The target is isoform 4 of NLR family CARD domain-containing protein 4.

Target sequence: MNFIKDNSRALIQRMGMTVIKQITDDLFVWNVLNREEVNIICCEKVEQDAARGIIHMILKKGSESCNLFLKSLKEWNYPLFQDLNGQSLLTA

Starting minibinder: FRPIIRELRRLLRRLRREGNERAVEAIEALIRVMRRAERGGTDAAEDAAFLFRLLRRRLENRENRRAVKSIYAMFRREARRKMREARQ

Predicted starting complex, target first:
Amino acid sequence: MNFIKDNSRALIQRMGMTVIKQITDDLFVWNVLNREEVNIICCEKVEQDAARGIIHMILKKGSESCNLFLKSLKEWNYPLFQDLNGQSLLTA
Amino acid sequence: FRPIIRELRRLLRRLRREGNERAVEAIEALIRVMRRAERGGTDAAEDAAFLFRLLRRRLENRENRRAVKSIYAMFRREARRKMREARQ
């Protein structure tokens, strides 16, 4: 949970639309997001708005949902996770 | 929806043997939703339709994609029949 809160701006700017859609699919498969929430994210034309939406939803849903988001992020954009994880160690 | 679930379980066993873990996760979710639909769960048909499309995207093999298409046709036929019954 803290990793996502601490890095939310960077995640919003750097995830990318393709990664967002893949993470959204994973979260639906894992029953973290319902179909309406997936539709909200997938209807966003601007990738920052889609990223903001998914981050706000998982933060509201609690730590298990955040852990599943990170599992999916690691699969679809591991370099981003690595970069932010190194930055978090420097600022923690 | 028992015949559809039976076909999905056959495909699941094949996907496990092939090692396609992402497709296995999708079809497991689809089976769970189909069981909910069998119990009369609200929105289960729409969730199932989404998962059929997602599952198909995770399949690389033409034979597996054709199997999903065939099972989806069975699902659509049964879903339409249940809708007609609900309106009576």
């Amino acid at each position: 949970m803290n990793f996502i809160k601490d890095n939310s701006r960077a995640l919003i700017q750097r995830m990318g639309m393709t990664v967002i859609k893949q993470i959204t699919d994973d979260l639906f498969v894992w029953n973290v997001l319902n179909r309406e929430e997936v539709n909200i994210i997938c209807c966003e034309k601007v990738e920052q708005d889609a990223a903001r939406g998914i981050i706000h939803m998982i933060l509201k849903k609690g730590s298990e949902s955040c852990n599943l988001f990170l599992k999916s992020l690691k699969e679809w954009n591991y370099p981003l996770f690595q970069d932010l994880n190194g930055q978090s160690l420097l600022t923690a | 929806f028992r015949p559809i679930i039976r076909e999905l379980r056959r495909l699941l066993r094949r996907l496990r043997r092939e090692g396609n873990e992402r497709a296995v996760e999708a079809i497991e979710a689809l089976i769970r939703v189909m069981r909910r639909a069998e119990r009369g769960g609200t929105d289960a048909a729409e969730d199932a339709a989404f998962l059929f499309r997602l599952l198909r995207r995770r399949l690389e093999n033409r034979e597996n994609r054709r199997a999903v298409k065939s099972i989806y046709a069975m699902f659509r036929r049964e879903a339409r029949r249940k809708m007609r019954e609900a309106r009576q």

All structures and outcomes here are computed predictions, and none comes from an experiment.

With A26→L/F50→G/R57→L/R58→S, predicted affinity falls sharply. The variant has no reliable placement on the target. It strips away the ring that lay against target F28 and V38, along with the arginines that paired with target D25 and D26. These losses cannot be weighed separately, and the starting design remains the template.

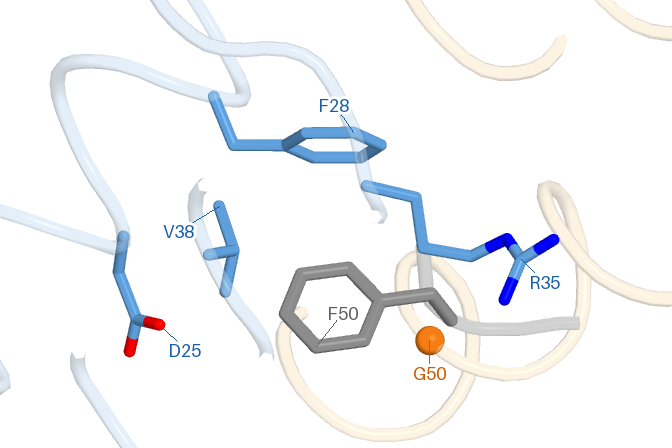
F50→G, overlaid on the earlier pose near target F28 and V38, with the old side chain gray, the new one orange and target residues blue. Dashes in these pictures mark polar contacts in a single prediction; the discussion ignores those that don't recur across predictions.

D47→L brings a steep fall in predicted affinity, leaving the binding mode uncertain. The binder's aspartate rested against target F28 and formed a salt bridge with target R35. Leucine is similar in size but uncharged, which suggests that the charge matters here.

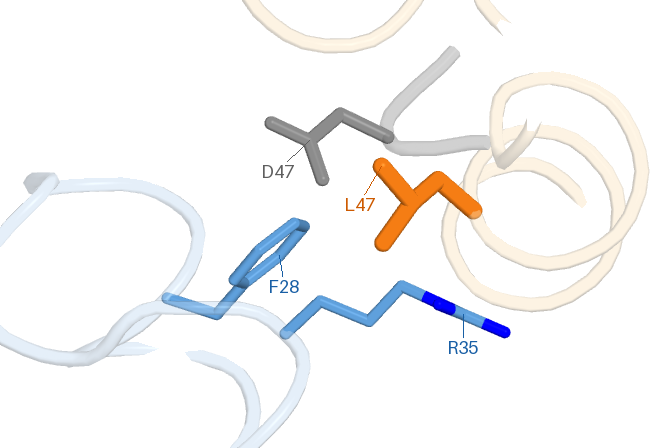
D47→L beside target F28 and R35.

R57→K raises predicted affinity greatly and becomes the template. Lysine keeps the salt bridge to target D25, while binder L54 loses its contact with target V29. The slimmer charged tip may fit better, but the contacts do not explain so large a gain.

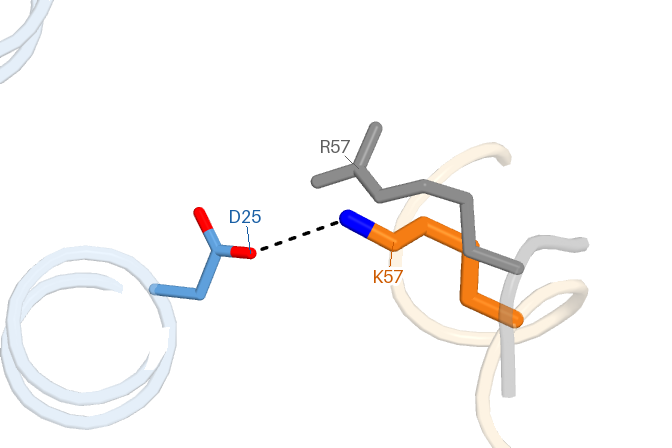
R57→K beside target D25.

Predicted affinity falls with R22→H. In the current template, the arginine pairs with target D26 and leans on target W76. Histidine instead touches and hydrogen-bonds to target E75, apparently an insufficient replacement in this setting.

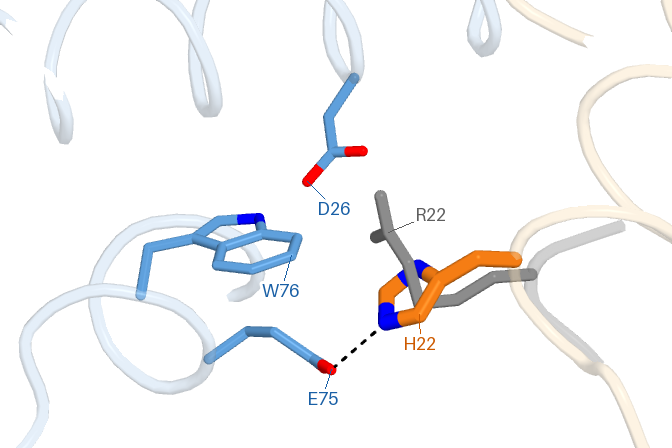
R22→H with target D26, E75 and W76.

For E25→D/E46→I/F50→M/L51→N, predicted affinity falls a long way, and no dependable pose emerges. The edits shorten the hydrogen-bond partner of target W30, remove an acid beside target R35 and alter hydrophobic side chains over target F28. Any of these could contribute.

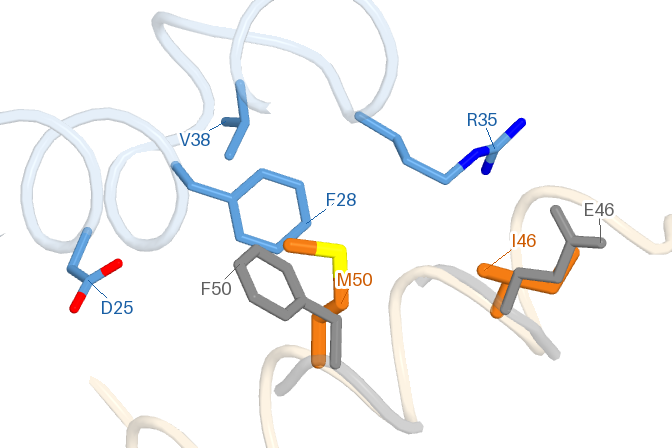
F50→M and E46→I near target F28, R35 and V38.

E46→D leaves predicted affinity about level, so the template stands. The shorter acid gives up its salt bridge and side-chain packing with target R35, making a backbone hydrogen bond instead. That salt bridge seems dispensable, perhaps because binder D47 also pairs with R35.

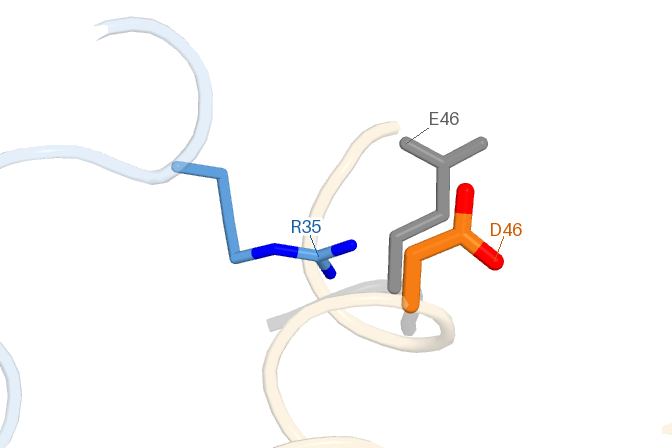
E46→D beside target R35.

R58→L sends predicted affinity sharply down. Arginine formed a salt bridge with target D26, whereas leucine finds no lasting partner. As at binder position 47, a hydrophobic side chain appears to be a poor substitute for a complementary charge.

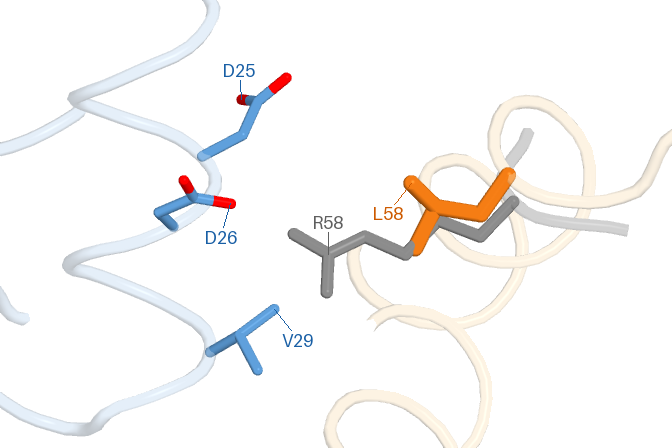
R58→L near target D25, D26 and V29.

Predicted affinity holds steady with N64→D, which is not adopted. The position lies on the binder's fourth helix, and neither residue engages the target consistently.

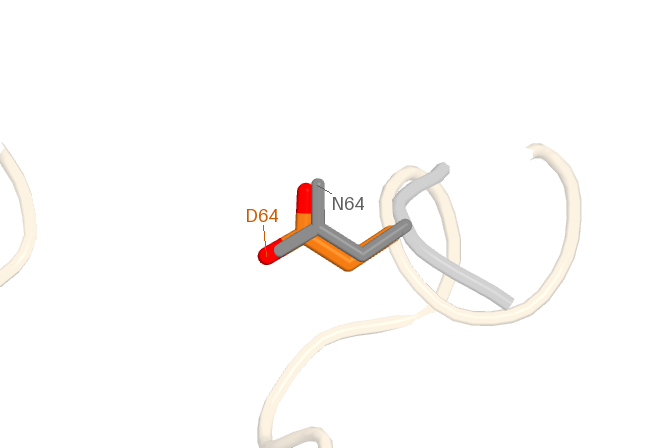
N64→D, with no target residue near enough to draw.

L51→R causes a large fall in predicted affinity. Arginine still touches target F28, as leucine did, and adds hydrogen bonds to the F28 backbone and target N31. Binder L54 gains contact with F28, while binder A29 loses target V29. The new bonds probably cannot repay the cost of putting a charge against a hydrophobic patch.

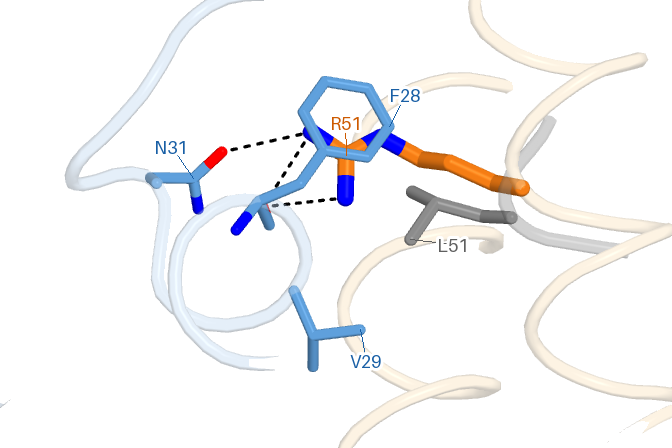
L51→R with target F28, V29 and N31.

With F50→L, predicted affinity rises, and this variant becomes the template. Phenylalanine spanned target F28, R35 and V38. Leucine touches only F28, but binder L54 regains target V29. A smaller hydrophobic side chain may let the binder's third helix settle more comfortably.

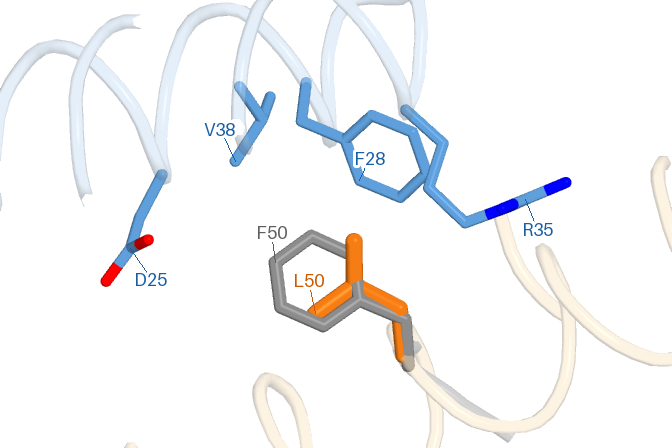
F50→L near target F28, R35 and V38.

D43→E makes no appreciable difference to predicted affinity and is set aside. Both acids form a salt bridge with target R35, whose flexible side chain can presumably accommodate either length.

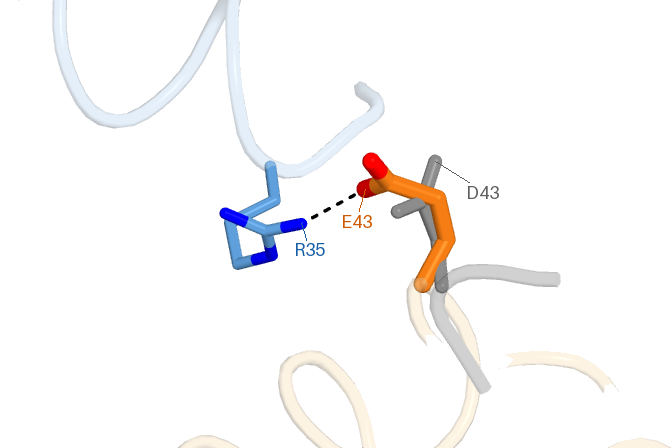
D43→E beside target R35.

Under E25→K/L55→I/R58→H/S70→R, predicted affinity falls heavily. Binder E25 had a hydrogen bond to target W30 and a salt bridge to target K71, but lysine only grazes V29 and W30. Histidine loses the hold R58 had on target D26 and V29, and binder positions 55 and 70 stay out of contact. Binder R22 gains a salt bridge to target E75 as L54 slips off V29. Losing R58 is a plausible cause, given R58→L, though it is not isolated here.

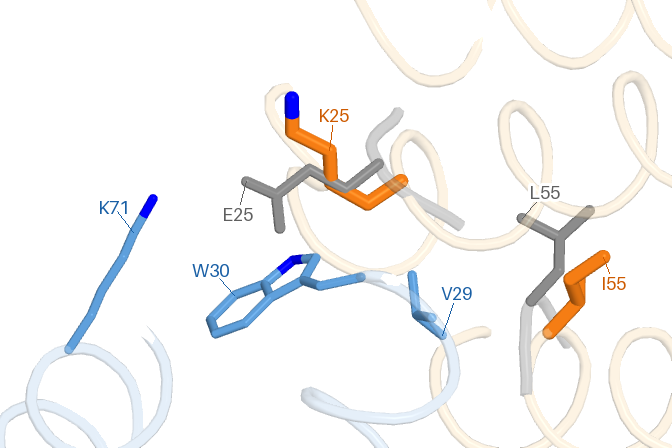
E25→K and L55→I, with target V29, W30 and K71.

R22→K/E46→I/L51→Y/L54→M also lowers predicted affinity sharply, with no trustworthy pose to inspect. The original residues contacted the target at D26 and W76, at R35, and across D25, F28 and V29. Tyrosine might crowd that last patch, but the effects cannot be untangled.

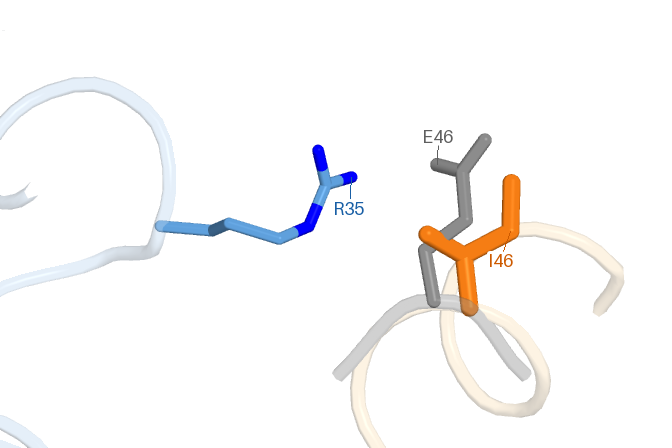
E46→I, overlaid on the earlier pose beside target R35.

Predicted affinity falls far with R22→N. Asparagine hydrogen-bonds to target E75 but gives up both the D26 salt bridge and the packing against W76. Histidine also reached E75, with a milder penalty on an earlier template, so a broader side chain may help here.

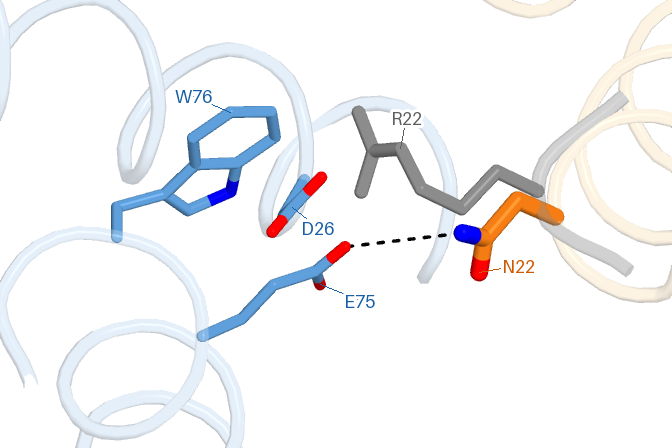
R22→N with target D26, E75 and W76.

A26→Y/A29→F/D47→E/L50→W produces a deep fall in predicted affinity and an unresolved pose. Aromatic rings replace the binder's alanines beside target V29 and its leucine on target F28, and the acid paired with target R35 lengthens. Overcrowding is a reasonable guess, as every edit adds bulk.

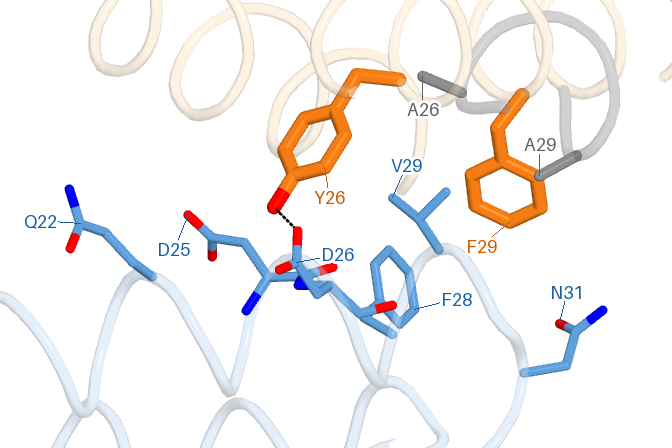
A26→Y and A29→F near target D26, F28 and V29.

With L51→D, predicted affinity falls steeply, and the binder cannot be placed with confidence. Leucine covered target F28 and V29. Together with L51→R, this suggests that the patch resists charge of either sign.

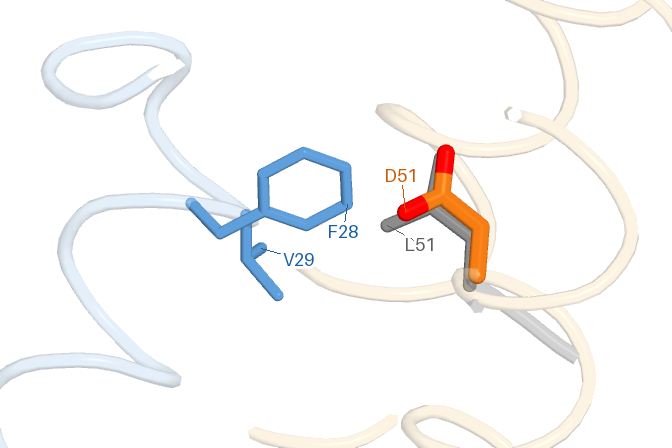
L51→D, overlaid on the earlier pose beside target F28 and V29.

R22→H/D43→E/E46→G/L54→I raises predicted affinity, and the edits all enter the template. Isoleucine adds target F28 to leucine's contacts with D25 and V29, and binder L50 reaches target V38. Histidine gives up target D26 and hydrogen-bonds to E75, this time keeping contact with W76. Binder E43 maintains the salt bridge to target R35, which glycine hardly touches.

There are costs: binder A29 leaves target V29, and binder E25 loses its packing with target W30 and its bridge to K71 while approaching the like-charged D26. On earlier templates, R22→H alone was unfavorable and D43→E neutral. Better hydrophobic packing may explain the gain, but no single edit can be credited.

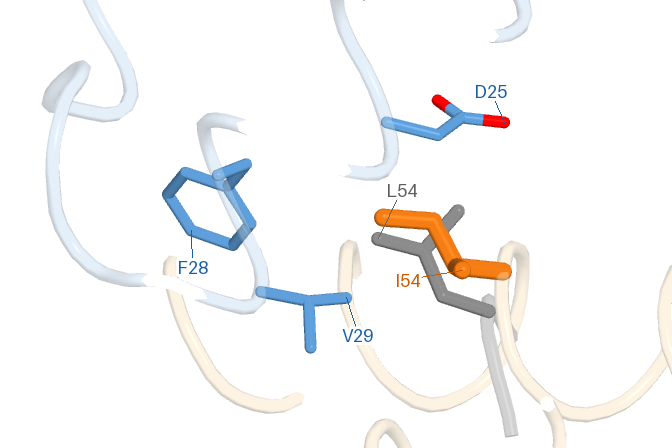
L54→I with target D25, F28 and V29.

Predicted affinity falls with R32→V/L50→M/L51→M/R58→K, so the template is retained. Valine loses the arginine's faint contact with target V29. The methionines preserve the hydrophobic contacts, with M50 also reaching target R35, and lysine still pairs with target D26. Binder E25 even escapes its closeness to D26. The contacts offer no clear reason for the decline.

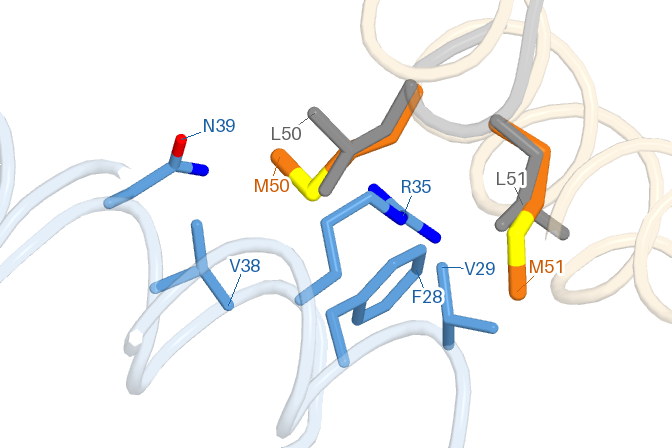
L50→M and L51→M near target F28, V29, R35 and V38.

The best design overall carries R22→H/D43→E/E46→G/F50→L/L54→I/R57→K. Its predicted affinity is far above that of the starting design, and its interface is modelled with confidence.

Final minibinder: FRPIIRELRRLLRRLRREGNEHAVEAIEALIRVMRRAERGGTEAAGDAALLFRILRKRLENRENRRAVKSIYAMFRREARRKMREARQ

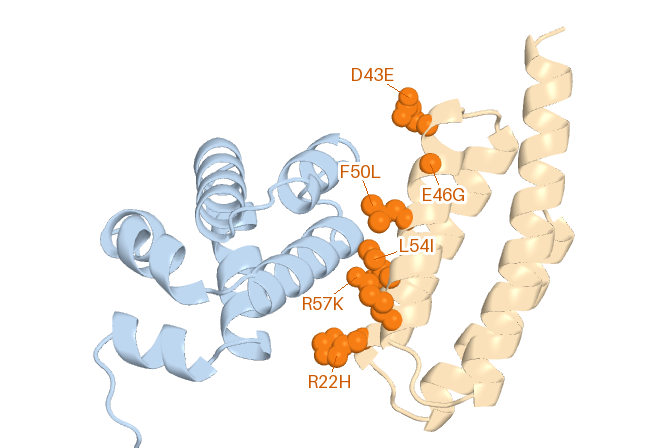
The final complex, with the target pale blue, the binder pale orange and side chains that differ from the start as orange spheres.

The predictions favor a hydrophobic center flanked by complementary charges, mostly supplied by the binder's third helix. Binder L50, L51 and I54 cover the target's F28, V29 and V38, where medium-sized aliphatic side chains fare best. Leucine outperforms phenylalanine at position 50, and either charge at position 51 is heavily penalized.

On one flank, target D25 and D26 call for positive partners: lysine in preference to arginine at binder position 57, and arginine at 58. On the other, target R35 calls for aspartate at binder position 47, supported by either acid at 43, while position 46 can do without its salt bridge. From the second helix, binder E25 hydrogen-bonds to target W30, and position 22 appears to need a side chain that reaches target W76, which histidine does only in some settings.

The changes to avoid are replacing D47 or R58 with leucine, charging the hydrophobic center, shrinking position 22 to asparagine and, less certainly, adding several large rings around target F28 and V29.